# Designing a minibinder for Vps24

A helical surface that mixes oily side chains with charged ones poses a chemical problem: a binder must cover the former without stranding the latter away from water. The target here is vacuolar protein-sorting-associated protein 24 (Vps24) from Malassezia, and its partner is an 82-residue minibinder.

Target sequence: MQSVSRFLWGPSKEERVREVQRRLRQEQRALDREIRQIDQSVAKVKADIKRLARKSDNKNATMLAREVVRSNKHRMRLVTSKAQLNSISIQLQQQLGKG

Starting binder: NDEDEELLEELLEELAREAERFPPSTRRVIDLPIELLAELGDAFAGDPEAQAALVAIASSYLPGVRPQLAEYEAEQAEEEGD

Computed backbone of the complex, before any changes:
């Protein structure tokens, strides 16, 4: 029981690693939610681009296409950050988790 | 052993300097591993195997951050030029 361990010894090194892992997983879930929000937003903007192109409004269609490019670059950064958090989590478990 | 504790501190300071150049929302995500590795460095003080592991992890994280920063700064320059 975690409570008993803290009572007798305080937080162990293993408990500290587990807490760090929990915080990493929490952030990975937050990144997943943000990525899903970007995907939904991009899908809506792509529909608007098609509508503007059918109306031959190329200036506004190009402006929205640039917005999609920027959103996809932001999405890529979030995906990269999530992969980095996952890599750190795996390395921590492999090298400090056996404790 | 003392070398790894000093190296970890240096790597985390370099990461913090890189992180400051991101916008606040991205900085939060970049800073989290820095804070967590610092906390573990303190918790595992005097443990040379743990310090070496933390150095390896920080060393793998730093080169992952630099390309992200370069791409972000290039995007900001393009947006300012438009």
């Amino acid at each position: 029981m975690q409570s008993v361990s803290r009572f007798l010894w305080g937080p162990s090194k293993e408990e500290r690693v587990r807490e760090v892992q929990r915080r990493l997983r929490q952030e990975q879930r937050a990144l997943d939610r943000e990525i899903r929000q970007i995907d939904q937003s991009v899908a809506k903007v792509k529909a608007d681009i098609k509508r503007l192109a059918r109306k031959s409004d190329n200036k506004n269609a190009t402006m929205l296409a640039r917005e999609v490019v920027r959103s996809n670059k932001h999405r890529m950064r979030l995906v990269t950050s999530k992969a980095q958090l996952n890599s750190i989590s795996i390395q921590l478990q492999q090298q400090l988790g056996k404790g | 052993n003392d070398e790894d504790e000093e190296l970890l501190e240096e790597l985390l300071e370099e990461l913090a300097r890189e992180a400051e150049r991101f916008p606040p929302s991205t900085r939060r995500v970049i800073d989290l591993p820095i804070e967590l590795l610092a906390e573990l460095g303190d918790a595992f003080a005097g443990d040379p195997e743990a310090q070496a592991a933390l150095v390896a992890i920080a060393s793998s994280y730093l080169p992952g951050v630099r390309p992200q920063l370069a791409e972000y700064e290039a995007e900001q320059a393009e947006e300012e030029g438009d």

None of these binders has been made or assayed, so every structure and outcome is a prediction. All changes are to the binder, and each candidate is built from, and compared with, the best design so far.

## Candidate 1

Problem: What does Val29→Thr/Glu35→Asp/Leu40→Asn do in helix 2?

Solution: It is predicted to diminish binding sharply, leaving no reliable pose. Val29 originally touches target Leu31, Glu35 grazes target Arg23, and Leu40 rests against target Arg16, Val17, Val20 and Leu92. Making those two hydrophobic residues polar is the likely cost.

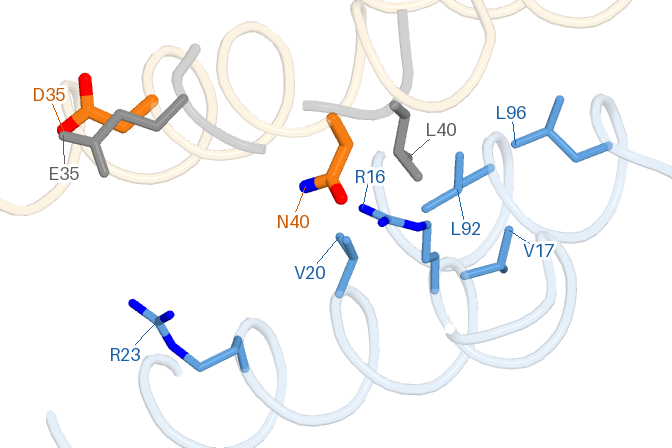
Leu40→Asn and Glu35→Asp near target Arg16, Val17, Val20 and Arg23, with old side chains gray, new ones orange and target residues blue. Each close-up shows one of several predicted models, with close polar atoms joined by dashes; the description keeps to bonds found in a majority of the models.

## Candidate 2

Problem: How does Leu36→Gly/Ala50→Gly, in helices 2 and 3, fare?

Solution: The modelled interaction gets stronger, and both changes carry forward. Leu36 lies against target Val20, Arg23 and Leu24, whereas glycine only grazes Val20. Position 50 still skims target Leu96. Binder Val29 gains target Glu27 and Pro33 gains target Leu24, though Leu40 loses target Leu92. Less bulk may let helix 2 settle differently.

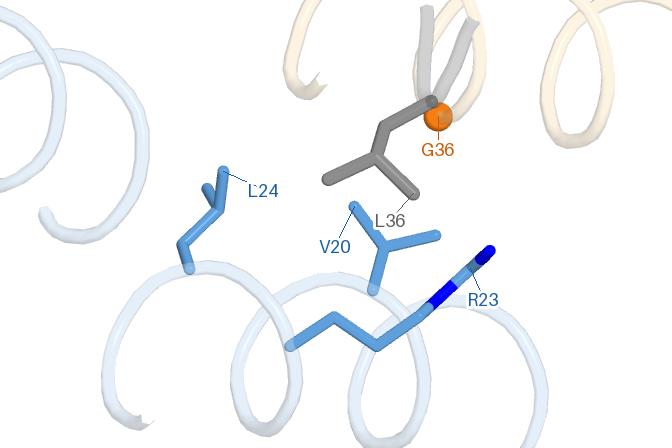
Leu36→Gly beside target Val20, Arg23 and Leu24.

## Candidate 3

Problem: What follows from Ala53→Thr/Ile57→Leu in helix 3?

Solution: The pair is predicted to diminish binding. Thr53 keeps alanine's contacts with target Gln95 and Leu96, but Leu57 loses target Ile88, and binder Ser60 loses its hydrogen bond to target Gln91. Isoleucine's branching may fit better.

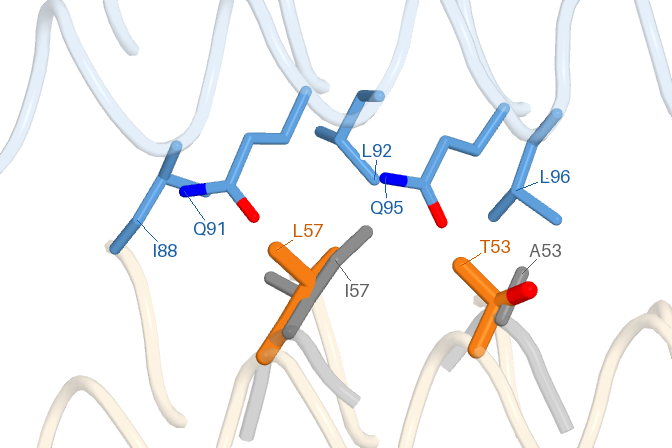
Ile57→Leu and Ala53→Thr with target Ile88, Gln91, Leu92 and Gln95.

## Candidate 4

Problem: What is the effect of Leu40→Ile/Leu54→Tyr/Glu75→Lys?

Solution: The modelled interaction gets much weaker, with no dependable pose. The changes reshape a central hydrophobic residue, add bulk beside target Leu96 and reverse the charge paired with target Arg77. Any could contribute.

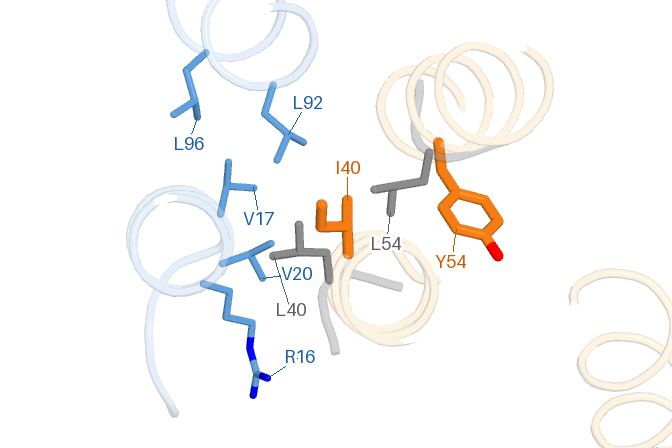
Leu40→Ile and Leu54→Tyr near target Val17, Val20, Leu92 and Leu96.

## Candidate 5

Problem: How does Leu32→Val/Gly64→Gln compare?

Solution: Predicted binding is essentially unchanged, so neither is kept. Val32 trades target Leu24 for Arg23 while retaining Glu27. Gln64 hydrogen-bonds to target Gln84, as glycine's backbone does, and adds packing, perhaps offsetting the loss of binder Ser60's hydrogen bond.

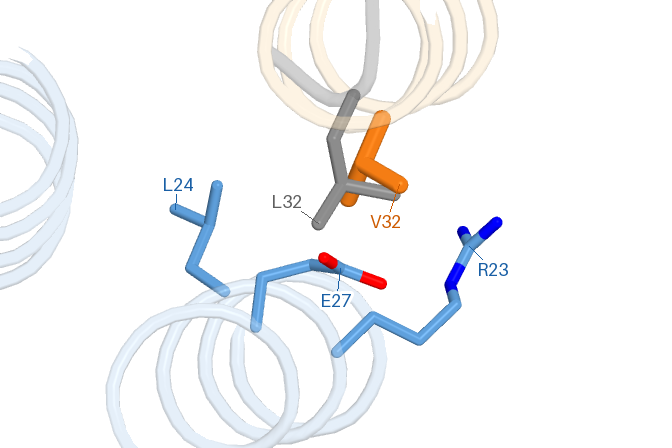
Leu32→Val beside target Arg23, Leu24 and Glu27.

## Candidate 6

Problem: What happens with Arg28→Lys/Leu54→Glu?

Solution: The modelled interaction gets weaker. Lysine keeps the positive charge but loses arginine's salt bridge to target Glu27. Glu54 gives up leucine's contact with target Leu96, an oily neighbour ill suited to a carboxylate.

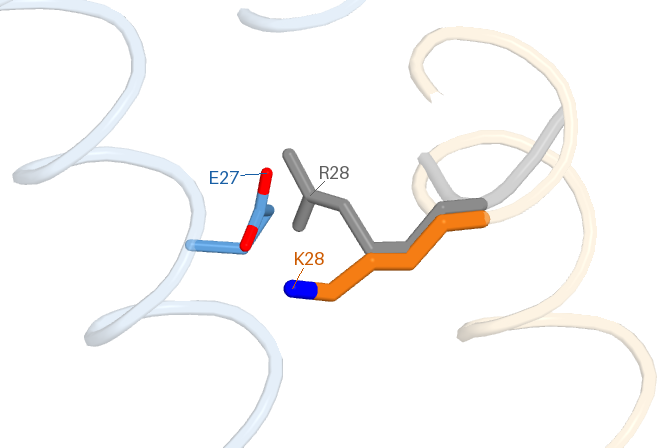
Arg28→Lys beside target Glu27.

## Candidate 7

Problem: What does Arg28→Glu/Tyr61→Ser/Glu75→Gln do?

Solution: It is predicted to diminish binding greatly, and no convincing pose emerges. Glu28 would face the like charge of target Glu27, Gln75 cannot form a salt bridge with target Arg77, and serine is probably too short to cover target Gln84 and Ile88 as tyrosine does.

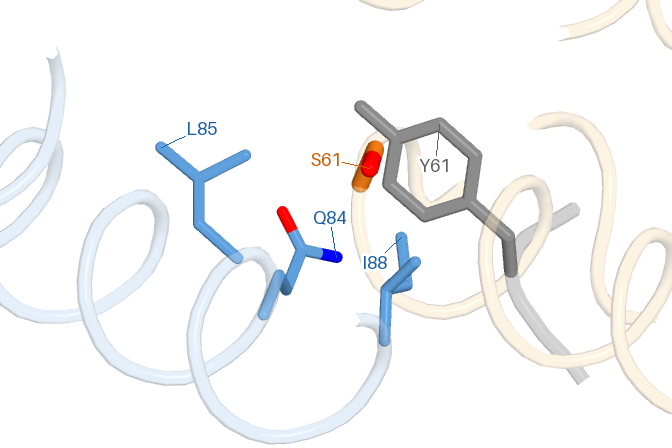
Tyr61→Ser, overlaid on the earlier design's pose, with target Gln84, Leu85 and Ile88.

## Candidate 8

Problem: How does Leu37→Gln/Tyr61→Phe fare?

Solution: The modelled interaction gets far weaker. Phe61 still covers target Gln84 and Ile88, and position 37 loses only a glancing touch on target Leu92, so the contacts explain little. Leu37 might support the binder's fold, or tyrosine's hydroxyl might matter.

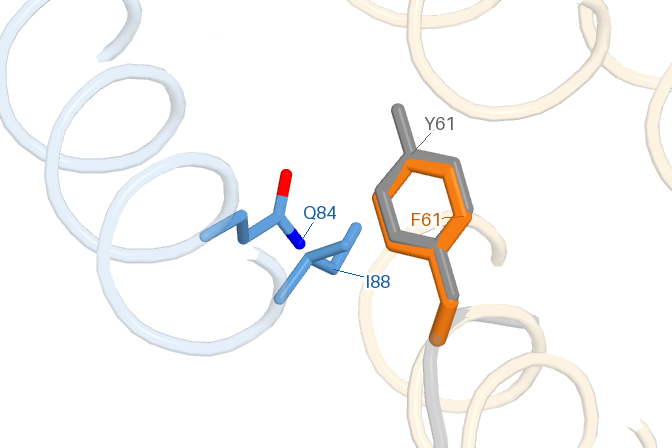
Tyr61→Phe with target Gln84 and Ile88.

## Candidate 9

Problem: What results from Arg28→Asn/Tyr61→Ile?

Solution: These changes are predicted to diminish binding. Short, neutral Asn28 only brushes target Glu27, losing the salt bridge. Ile61 retains target Ile88 but not Gln84, and binder Ile57 slips off Ile88, suggesting looser packing along helix 3.

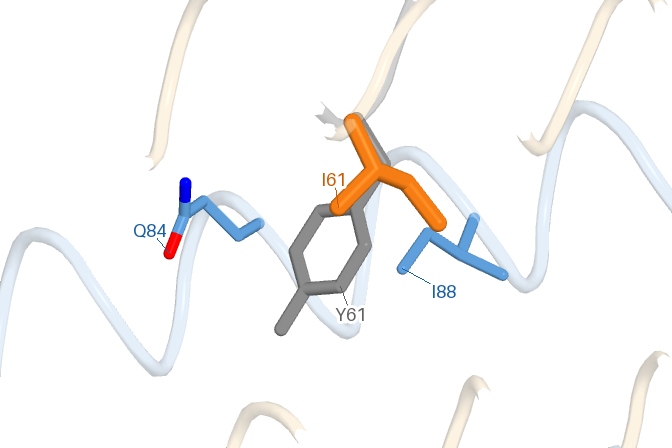
Tyr61→Ile with target Gln84 and Ile88.

## Candidate 10

Problem: What is the effect of Phe44→Trp/Ala53→Asn/Glu79→Leu?

Solution: Predicted binding drops steeply. Trp44 keeps target Lys13 and Val17 but swaps Leu96 for Gln95. Asn53 hydrogen-bonds to that glutamine, and Leu79 meets target Arg70. However, binder positions 44, 53 and 54 all leave target Leu96, and uncovering it may outweigh those gains.

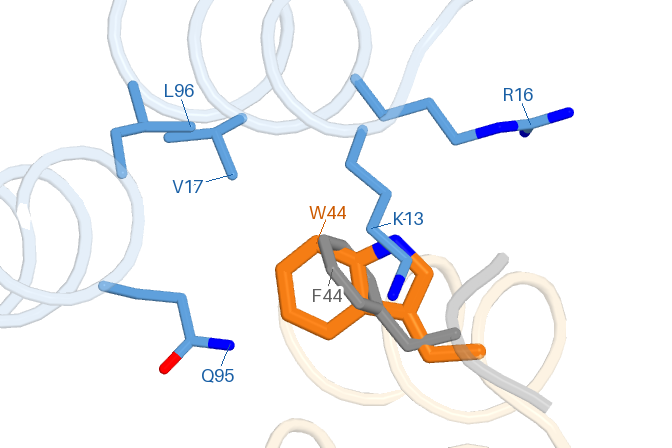
Phe44→Trp with target Lys13, Val17, Gln95 and Leu96.

## Candidate 11

Problem: How does Val29→Phe/Leu32→Met/Glu75→Trp compare?

Solution: The modelled interaction holds about level, and the changes are set aside. Phe29 additionally reaches target Ala30 and Leu78, and Met32 adds target Arg23. Trp75 lies against target Arg70 and Lys73 but forfeits the salt bridge to Arg77. Gains and losses may cancel.

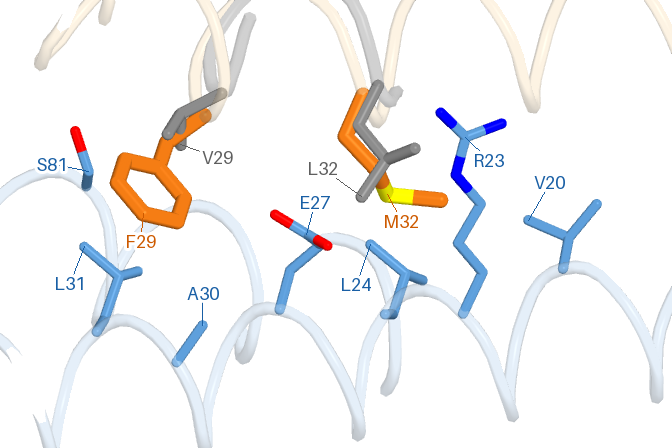
Val29→Phe and Leu32→Met near target Arg23, Glu27, Ala30 and Leu31.

## Candidate 12

Problem: What follows from Leu32→Ile/Tyr61→Pro?

Solution: The pair is predicted to diminish binding severely. Ile32 loses target Leu24, while Pro61 abandons target Gln84 and Ile88. Binder Gly64's backbone hydrogen bond to Gln84 also disappears, consistent with proline distorting helix 3.

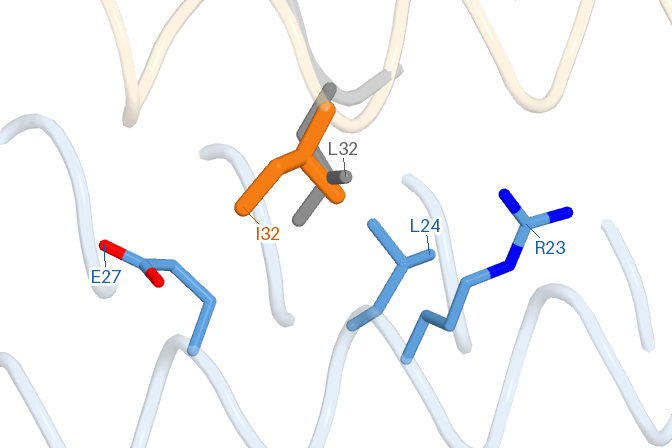
Leu32→Ile beside target Arg23, Leu24 and Glu27.

## Candidate 13

Problem: What does Leu40→Gln/Ala56→Pro do?

Solution: The modelled interaction gets much weaker. Gln40 hydrogen-bonds to target Leu92's backbone but leaves target Arg16 and Val20, and binder Phe44 loses target Val17. Pro56 drops alanine's faint contact with target Gln91. Both an amide in an oily patch and a mid-helix proline are plausible causes.

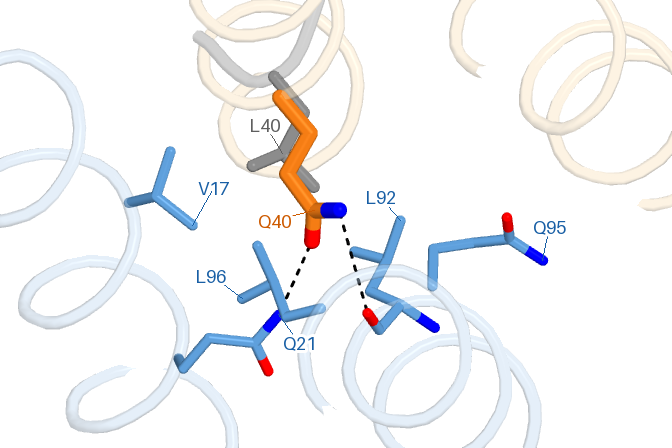
Leu40→Gln, with the old binder overlaid on the new pose, near target Val17, Gln21 and Leu92.

## Candidate 14

Problem: How does Asn1→Met/Asp2→Ser/Pro33→Ala fare?

Solution: It is predicted to boost binding, and all three changes carry forward. Positions 1 and 2 make no lasting target contact before or after. Pro33 presses on target Leu24, Leu85 and Ile88, whereas alanine just grazes the last two. Binder Arg28 gains a salt bridge to target Glu34, and Val29 gains target Ser81 and Leu85. Removing proline may relax helix 2, though that change is never tried alone.

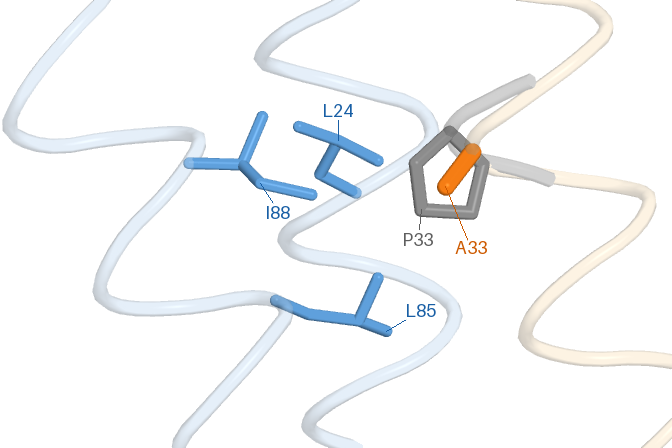
Pro33→Ala with target Leu24, Leu85 and Ile88.

## Candidate 15

Problem: What results from Arg28→Lys/Ala33→Ile/Tyr61→Met?

Solution: Predicted binding stays much the same, so nothing is adopted. Ile33 nestles against target Gln84, Leu85 and Ile88, possibly compensating as Lys28 loses target Glu34 and Met61 loses target Gln84. Lysine does pair with target Glu27 here, which casts suspicion on Leu54→Glu in candidate 6.

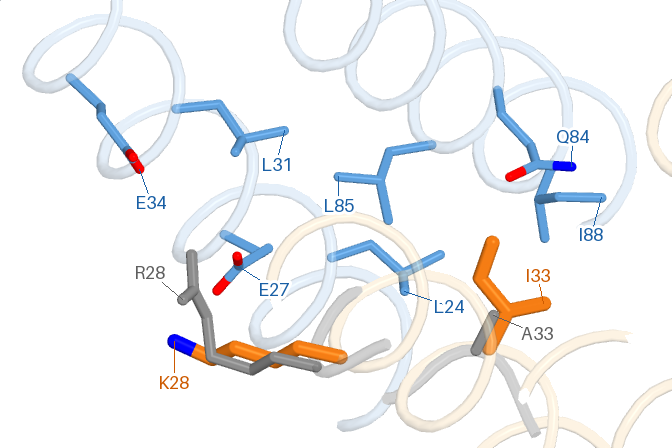
Ala33→Ile and Arg28→Lys near target Glu27, Glu34, Leu85 and Ile88.

## Candidate 16

Problem: What happens with Leu32→Asn/Phe44→Glu/Ile57→Gln?

Solution: The modelled interaction gets far weaker, with no trustworthy pose. Three hydrophobic side chains turn polar or charged, probably undoing Phe44's cover of target Val17 and Leu96, Ile57's of target Ile88 and Leu92, and Leu32's contact with target Glu27.

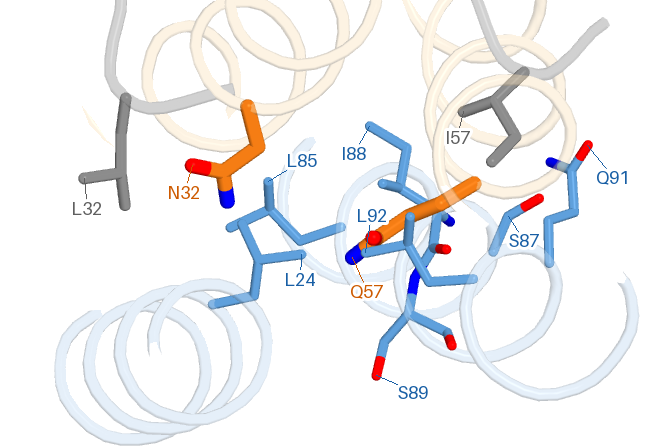
Ile57→Gln and Leu32→Asn, overlaid on the earlier design's pose, near target Leu24, Ile88, Gln91 and Leu92.

## Candidate 17

Problem: How does Ser25→Thr/Asp82→Arg compare?

Solution: Predicted binding hardly moves, and neither change is kept. Thr25 turns serine's glancing contacts into a hydrogen bond with target Glu34 and packing against target Leu78, perhaps too exposed to add much. Position 82 remains clear of the target.

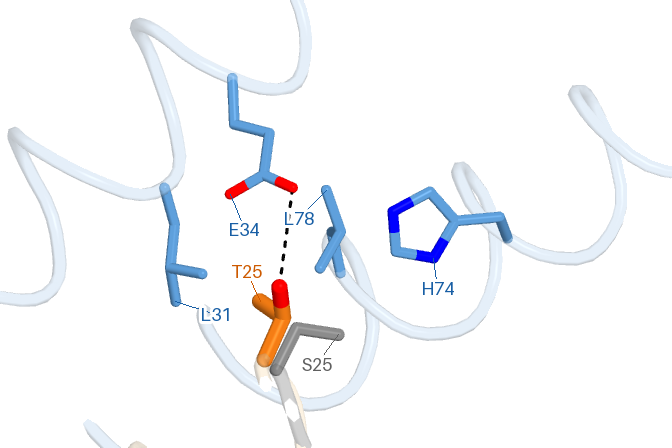
Ser25→Thr with target Leu31, Glu34, His74 and Leu78.

## What this target wants

The best design overall is candidate 14, which carries Asn1→Met/Asp2→Ser/Pro33→Ala/Leu36→Gly/Ala50→Gly. It has a confidently modelled interface and is predicted to bind more strongly than the starting binder.

Final binder: MSEDEELLEELLEELAREAERFPPSTRRVIDLAIEGLAELGDAFAGDPEGQAALVAIASSYLPGVRPQLAEYEAEQAEEEGD

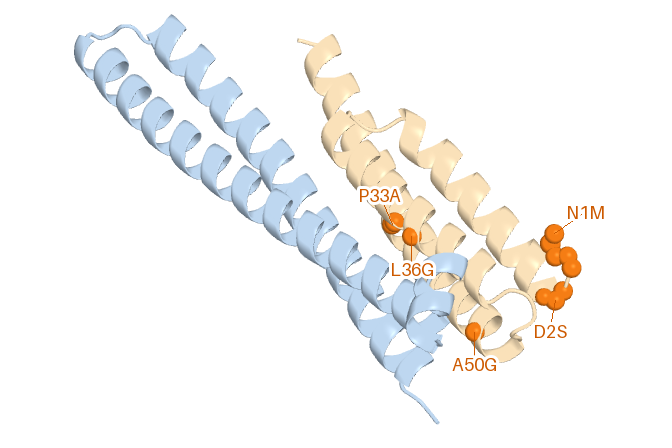
The final complex, with the target pale blue, the binder pale orange and side chains that differ from the start as orange spheres.

Because changes come in groups, the lessons for single positions are inferences. The predictions favor a hydrophobic core: binder Leu40 and Phe44 over target Val17, Val20, Leu92 and Leu96, and binder Ile57 and Tyr61 around target Ile88. Binder Val29 extends this cover to target Leu31 and Leu85. Both improvements include a smaller side chain in helix 2, glycine at 36 and alanine at 33, although isoleucine at 33 appears tolerable.

Around that core, the models favor complementary charges, pairing binder Arg28 with target Glu27 and Glu34, binder Glu39 with target Arg23, binder Asp47 with target Lys13, and binder Glu75 with target Arg77. Binder Ser60 hydrogen-bonds to target Gln91, and binder Gly64 and Gln68 to target Gln84.

The predictions argue against polar replacements in the core, prolines within helix 3, reversed charges at positions 28 and 75, and changes that uncover target Leu96. Extra contacts at the edges, as at positions 25 and 29, bring no clear predicted gain in the combinations tried.